# Editing a minibinder for a guanylate cyclase domain protein

The target is a guanylate cyclase domain-containing protein from Actinomycetota. Its binding site consists mostly of loops, with a hydrophobic stretch flanked by charged side chains.

Target sequence: MTARPERKEEESGTYVCVDFEIGVEPLGPDPRTLVETIFLDNGANLIEHELPVLAAFDDPAKAVEAAIVCQWRVQREIDDPCRKLRIGVHSGSLSEAIAVLECSNGNQIIFSGAIDVATGGALDARPMGLATIWADSQPTQLWLSTDSRPDIDGRPLRIPT

The 75-residue starting binder: MLEDLTLEELIELLAKISGYDYDDVKDIFEKSYNYNKKYNKKYSKKEVIIRLVSQYEHDKKFREQFDEVIEKKNQ

Predicted starting complex, target first:
Amino acid sequence: MTARPERKEEESGTYVCVDFEIGVEPLGPDPRTLVETIFLDNGANLIEHELPVLAAFDDPAKAVEAAIVCQWRVQREIDDPCRKLRIGVHSGSLSEAIAVLECSNGNQIIFSGAIDVATGGALDARPMGLATIWADSQPTQLWLSTDSRPDIDGRPLRIPT
Amino acid sequence: MLEDLTLEELIELLAKISGYDYDDVKDIFEKSYNYNKKYNKKYSKKEVIIRLVSQYEHDKKFREQFDEVIEKKNQ
């Protein structure tokens, strides 16, 4: 029993994953240092400084709050389609969190059902439907954060078929 | 839907919706792909073109950027 590596041995946590929307070429400054500063100020441990930027939080509500601040700051300060943030939030494995991120469009914060449950359904959000985004797993509800900010992109999620 | 189209068909679609010549649109796509590749992004060519089509349809600022790049190219 002890010789088999298990997925449970990977660190489980609450993760925020950030990447950019794709454009022709960026004209504005790279917001990664700003994003990392916001995460650290909200108590995160940075895991990855490249793209996607990856951070771990102890508190799922703080993770979503930090993501909202990032969207607010980048949208106010950087007017460039190539710098729009795509953000995924999840409690579980890091690989699962990256899959949540991959469903997002620019100016979206997408969080999983695990985050919705952990926060008691208290976050301002719109359900985006059940999706199978993890191999050999049951479908999961994905949520679009609707908390107030300059722009919330309502496009359908990018779900693999 | 877009995922069902080939790379060629997606470039043709972007040219059609933007009103620009296919070869000009293809050049912009290659520029975008090469830029994203430089930063070690994992996007395939098809993923890049799909996102460019989506951006053209939904984002006025992106359309302005796209138009400016083509205008400079044709100078």

Every structure and outcome here is a model's prediction, untested at the bench. Each mutant is made from the current lead, the best design so far. Edited residues belong to the binder, and their contact partners to the target.

## 1. R51N

The binder's Arg51 forms a salt bridge with target Glu21 but sits near positive Arg86 and Arg158. Is R51N deleterious to binding?

No, it is predicted to be neutral, and the starting design stays. Asn51 touches only Ile22, so lost attraction may balance relieved repulsion.

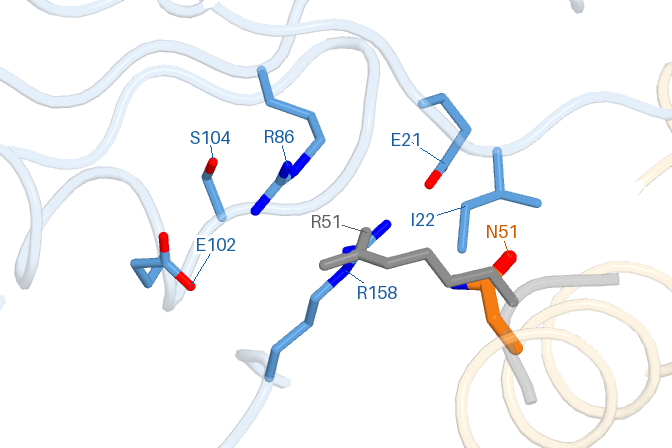
R51N near target Glu21, Ile22, Arg86 and Arg158, with the old side chain gray, the new one orange and target residues blue. These views use one predicted model apiece and draw its polar contacts as dashes; a bond that most other predictions lack is treated as absent in the text.

## 2. R51N, S54D and Q65H

R51N returns with edits to Ser54, which hydrogen-bonds to target Arg155, and Gln65, which bonds to the Val24 and Glu25 backbone. Does this set qualify as an improvement?

It does: predicted binding rises sharply, making this the current lead. Asn51 hydrogen-bonds to Glu21, Asp54 pairs with Arg155, and His65 rests against Leu27, Pro81 and Cys82. Since R51N alone is neutral, the new charge pair or broader packing probably contributes.

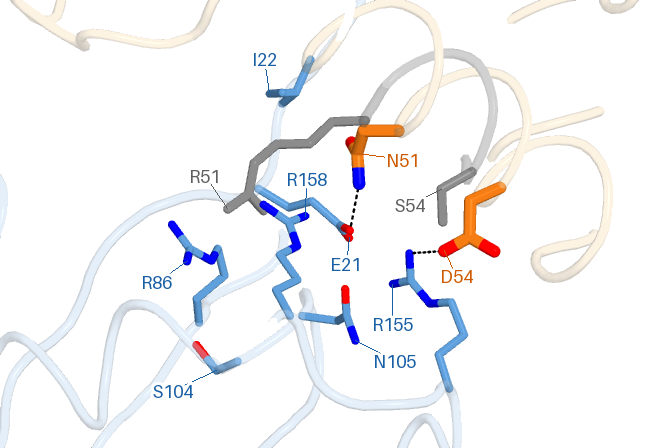
R51N and S54D with target Glu21, Ile22 and Arg155.

## 3. V48F, F62I and V69Y

Val48 touches target Ile22, while Phe62 and Val69 meet Val24. Do these edits hurt binding?

Yes, badly, in the prediction. No reliable binding arrangement emerges, so crowding by the two new rings is only a guess.

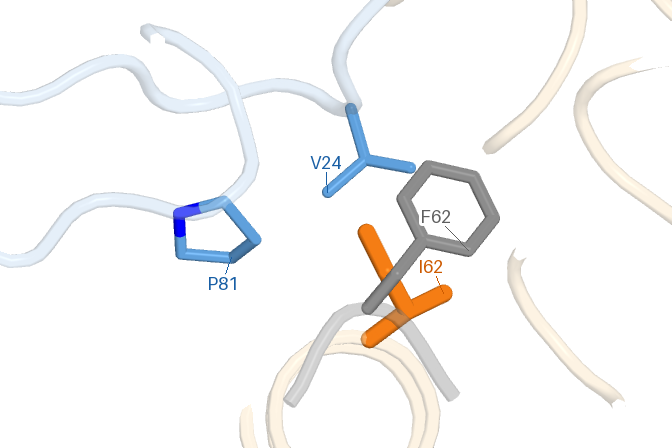
F62I with target Val24 and Pro81.

## 4. N36D, V48Y and H65Y

Asn36 and Val48 contact target Ile22, and Asn36 and His65 bond to the backbone of Gly23 and Glu25, respectively. Is this trio deleterious?

Yes, modelled binding weakens. Tyr48 gains a bond to Gly23, but Asp36 and Tyr65 lose their backbone bonds, which may outweigh it.

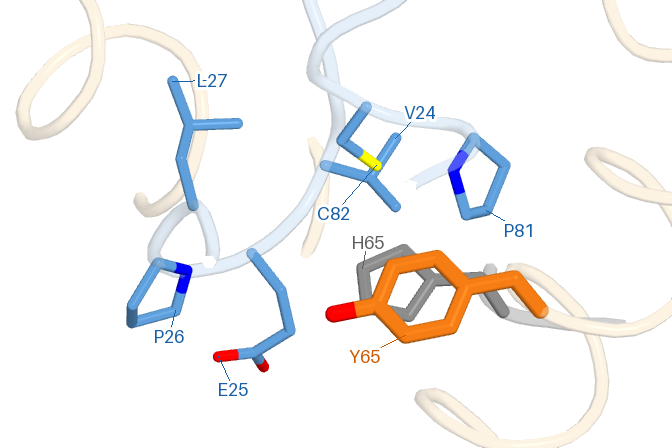
H65Y with target Val24, Glu25, Pro81 and Cys82.

## 5. N36E, N51Y and D59N

Asn36 and Asn51 hydrogen-bond to target Gly23 and Glu21, and Asp59 pairs with Lys84. On a budget reserved for improvements, does this mutant qualify?

It doesn't; predicted binding plunges, and the model cannot place the binder with confidence. Disturbing three polar contacts together may be too much.

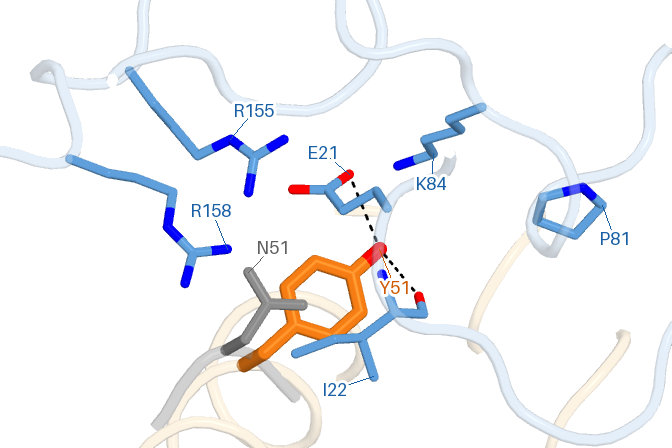
N51Y with target Glu21, Ile22 and Arg158.

## 6. D54R, Q55N and V69K

Asp54 pairs with target Arg155, Gln55 bonds to Lys84 and the Ile22 backbone, and Val69 touches Val24. Does binding suffer with these edits?

Yes, the computed loss is large. Lys69 finds Glu25, but Arg54 has no stable partner and Asn55 only grazes the target. Charge reversal and shorter reach are plausible causes.

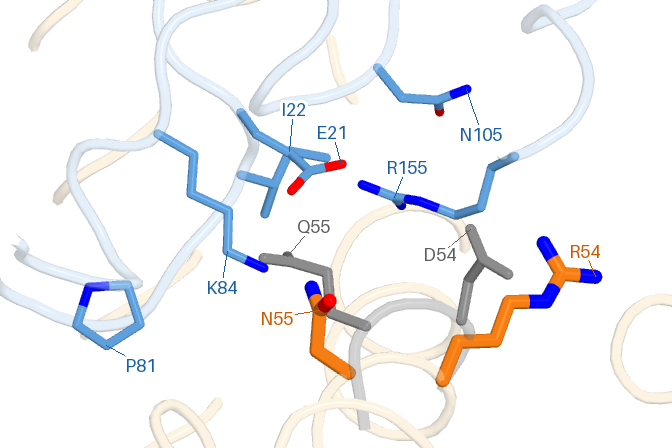
Q55N and D54R with target Ile22, Lys84 and Arg155.

## 7. D59Q

Asp59, in a binder loop, forms a salt bridge with target Lys84. Is D59Q deleterious?

Yes, it is predicted to be severely so, leaving no trustworthy bound structure. Glutamine is longer and uncharged, which suggests that the bridge helps anchor the binder.

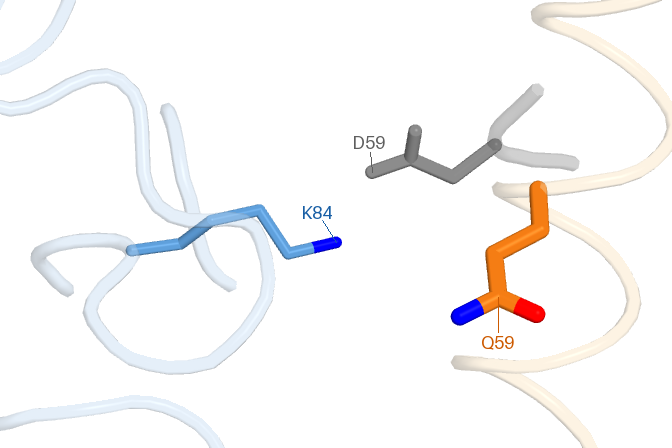
D59Q laid onto the earlier design's pose, beside target Lys84.

## 8. I28V, S32A and V53I

Ile28 touches target Val24, Ser32 bonds to the Gly23 backbone, and Val53 has no lasting target contact. Does this combination count as an improvement?

It does; expected binding goes up, and it becomes the current lead. Val28 and Ala32 both meet Val24, while Ile53 stays off the interface. Small nonpolar groups may suit this patch, though no edit is isolated.

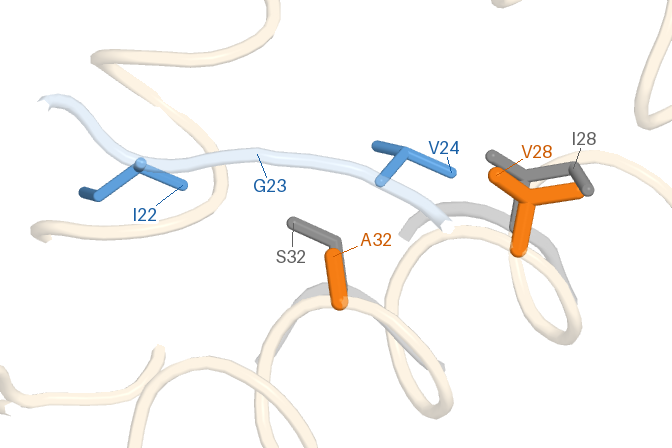
S32A and I28V with target Ile22, Gly23 and Val24.

## 9. Q55E

Gln55 lies against target Glu21 and bonds to Lys84 and the Ile22 backbone. Does Q55E hurt?

Yes, predicted binding falls. Glu55 gains a salt bridge with Lys84 but loses the backbone bond and puts negative charge beside Glu21. A neutral amide, able to donate and accept hydrogen bonds, seems better suited here.

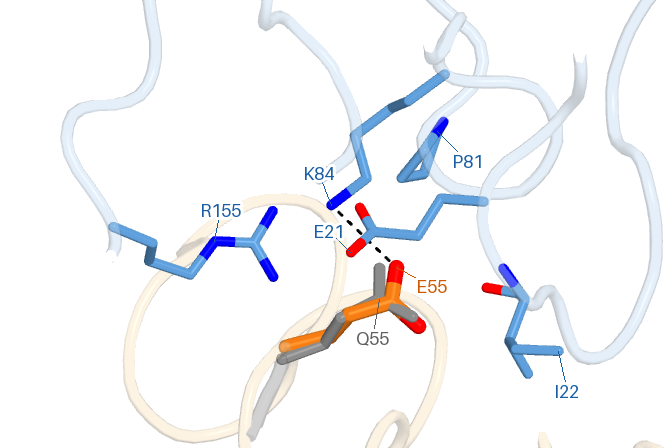
Q55E with target Glu21, Ile22 and Lys84.

## 10. Y35M

Tyr35, on the binder's second helix, touches target Pro26 and hydrogen-bonds to Arg83. Is Y35M detrimental?

No, it is neutral in the model, and the current lead stays. Met35 lies along Gly23, Val24 and Pro26, perhaps offsetting the lost bond with packing.

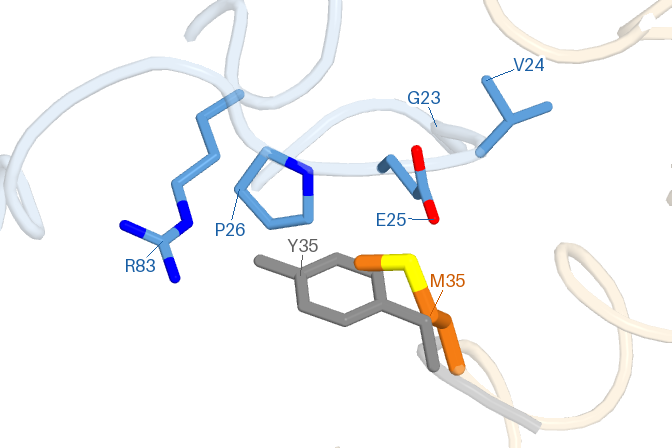
Y35M with target Gly23, Val24, Pro26 and Arg83.

## 11. I70M

Ile70, on the fourth helix, makes no sustained target contact. If only improvements make the cut, does I70M?

It does: predicted binding improves, and this becomes the current lead. Met70 also stays clear of the target, but contacts shift elsewhere, with binder Tyr35, Lys61 and Phe62 gaining target Leu27, Pro81 and Cys82. Other contacts disappear, so the cause is unclear and possibly indirect.

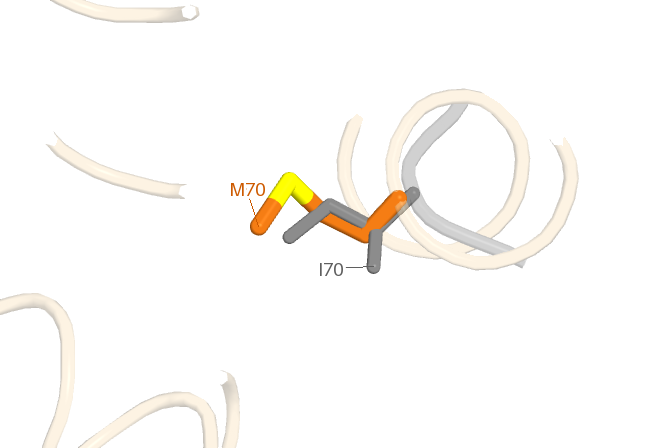
I70M, with no target residue close enough to draw.

## 12. L2E, N36E and Q55E

Leu2 has no regular partner, Asn36 touches target Ile22, and Gln55 bonds to Ile22 and Lys84. Do three glutamates hurt binding?

Yes, the predicted drop is steep. Glu2 stays unengaged, Glu36 adds a bond to the Gly23 backbone, and Glu55 again sits beside Glu21. That repulsion probably explains part of the loss.

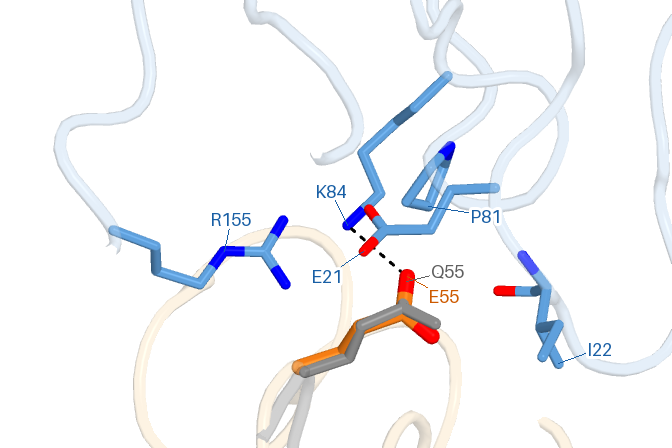
Q55E with target Glu21, Lys84 and Arg155.

## 13. A32S, N51L and K61R

In the current lead, Ala32 brushes target Ile22 and Gly23, Asn51 bonds to Glu21, and Lys61 pairs with Asp79. Are these edits deleterious?

Yes, modelled binding is far weaker. Ser32 regains its Gly23 bond and Arg61 keeps the salt bridge, but Leu51 cannot hydrogen-bond to Glu21. A greasy group among charges is one suspect.

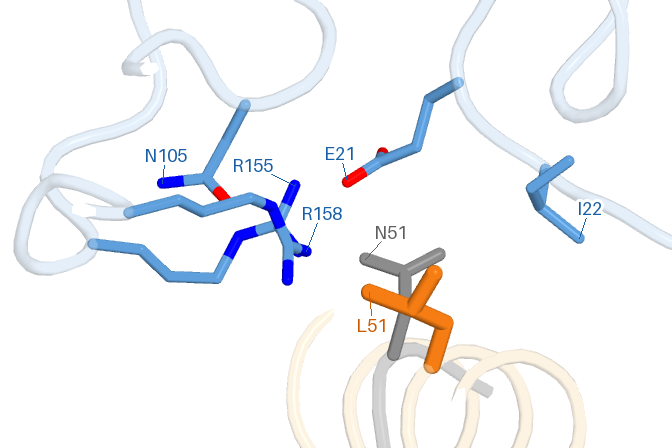
N51L with target Glu21, Ile22 and Arg158.

## 14. Y39N, D54E and F66V

Tyr39 rests on target Leu51, Asp54 pairs with Arg155, and Phe66 skims Val24. Does this mutant qualify as a gain?

It doesn't; computed binding falls a long way. Asn39 and Val66 lose touch with the target, and Glu54 scarcely meets Arg155. Charge alone seems insufficient for that bridge, though lost aromatic packing may also matter.

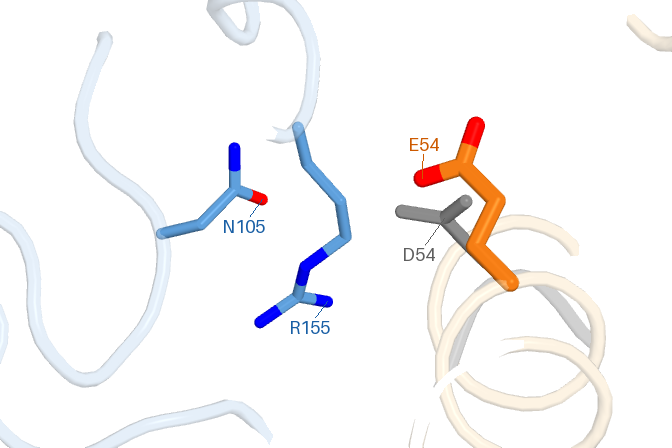
D54E with target Asn105 and Arg155.

## 15. K41Y, Q55M and F62M

Lys41 pairs with target Asp19, Gln55 bonds to Ile22 and Lys84, and Phe62 touches Val24 and Cys82. Does replacing them hurt?

Yes, predicted binding is much poorer, with no dependable complex to inspect. Giving up a charge, an amide and a ring together is a likely reason.

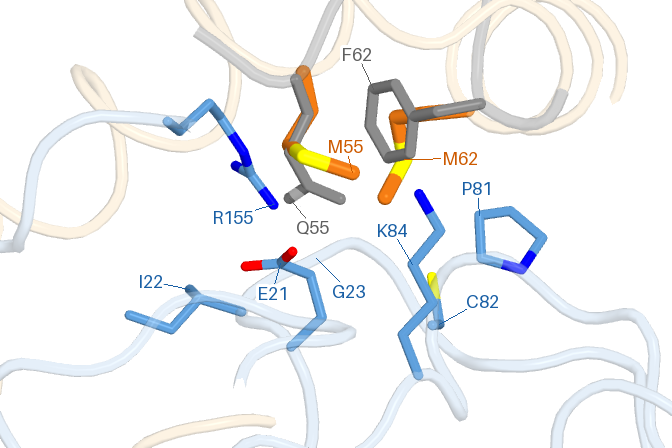
Q55M and F62M with target Glu21, Ile22, Cys82 and Lys84.

## 16. N36K, K41G and Q55E

Asn36 touches target Ile22, Lys41 holds Asp19 and the Phe20 backbone, and Gln55 lies against Glu21. Is this set harmful?

Yes, expected binding declines. Lys36 takes over the contacts that Gly41 gives up, while Glu55 pairs with Lys84 and Arg155 but still faces Glu21. Q55E could account for the loss, as it is unfavorable alone.

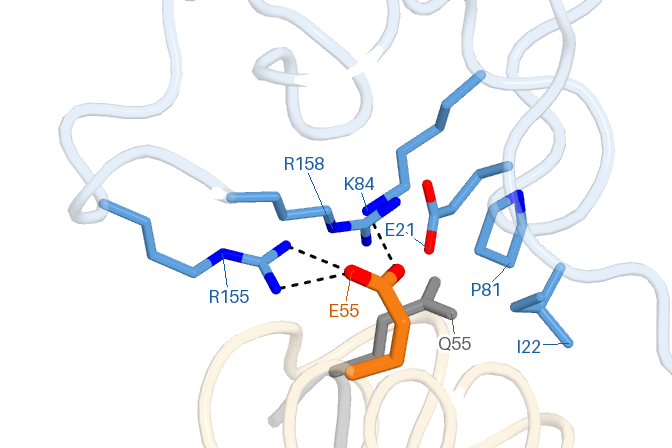
Q55E with target Glu21, Ile22, Lys84 and Arg155.

## 17. D59N

Asp59 still pairs with target Lys84. Does the similarly sized asparagine earn a place?

It doesn't; predicted binding drops sharply. Asn59 makes only glancing contact with Lys84, Asn107 and Asp153. Together with D59Q, this points to a need for the negative charge.

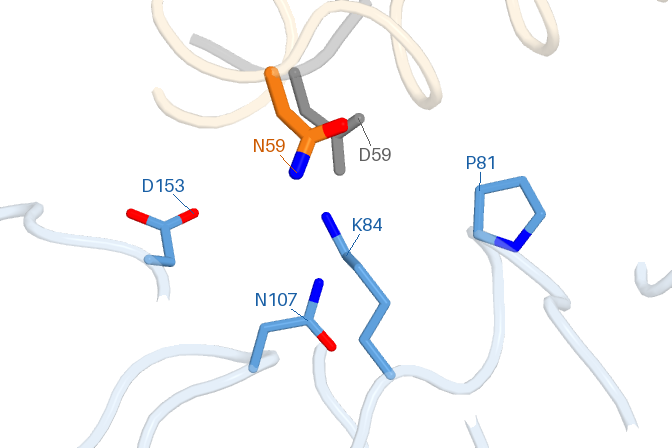
D59N with target Lys84, Asn107 and Asp153.

## 18. Y39R

The ring of Tyr39 leans on target Leu51. Does Y39R hurt binding?

Yes, heavily, according to the model. Arg39 reaches Phe20 and the Glu21 backbone but leaves Leu51 and approaches positive Arg83. Lost packing and repulsion probably outweigh the new contacts.

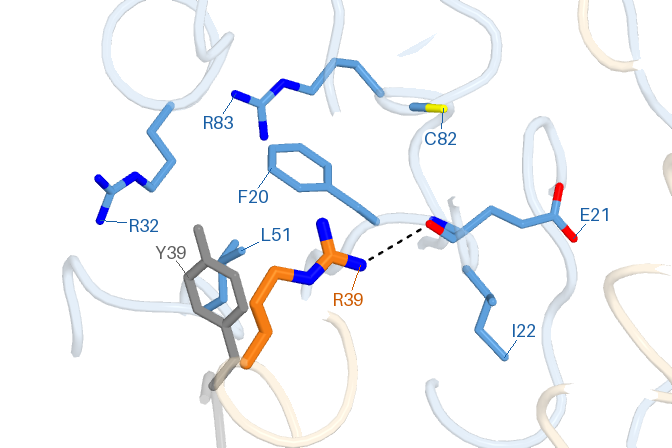
Y39R with target Phe20, Glu21, Leu51 and Arg83.

## What this target wants

The best design is mutant 11, predicted to bind far better than the start. It carries I28V, S32A, R51N, V53I, S54D, Q65H and I70M.

Final sequence: MLEDLTLEELIELLAKISGYDYDDVKDVFEKAYNYNKKYNKKYSKKEVIINLIDQYEHDKKFREHFDEVMEKKNQ

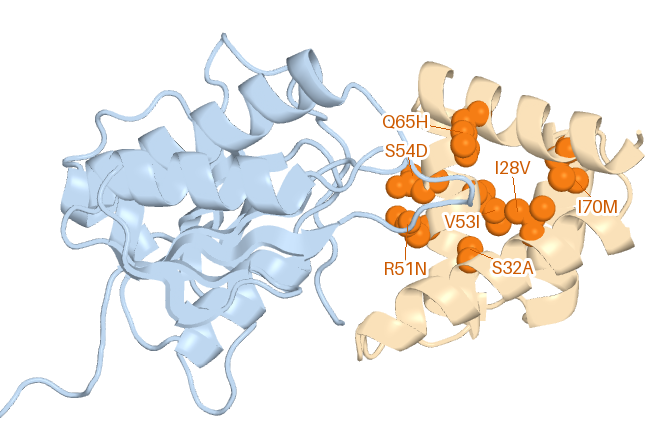
The final complex, with the target pale blue, the binder pale orange and side chains that differ from the start as orange spheres.

The predictions favor nonpolar cover for the target's hydrophobic stretch: binder Val48 and Leu52 on Ile22, and Val28, Phe62 and Val69 on Val24. Binder Tyr39 packs against target Leu51, while His65 combines packing with backbone hydrogen bonds. Binder position 35 accepts tyrosine or methionine, and Met70 appears to help indirectly.

Around that patch, they favor matched charges. The evidence is clearest for binder Asp59 with target Lys84, alongside binder Asp54, Lys41 and Lys61 with target Arg155, Asp19 and Asp79. Beside target Glu21, the neutral amides Asn51 and Gln55 fit well.

The predictions argue most directly against neutralizing binder position 59, or placing glutamate at 55 or arginine at 39. Aromatic rings at 48, bulky hydrophobic groups at 51 and replacements for Asp54 also look risky, though these appear only in combination with other edits.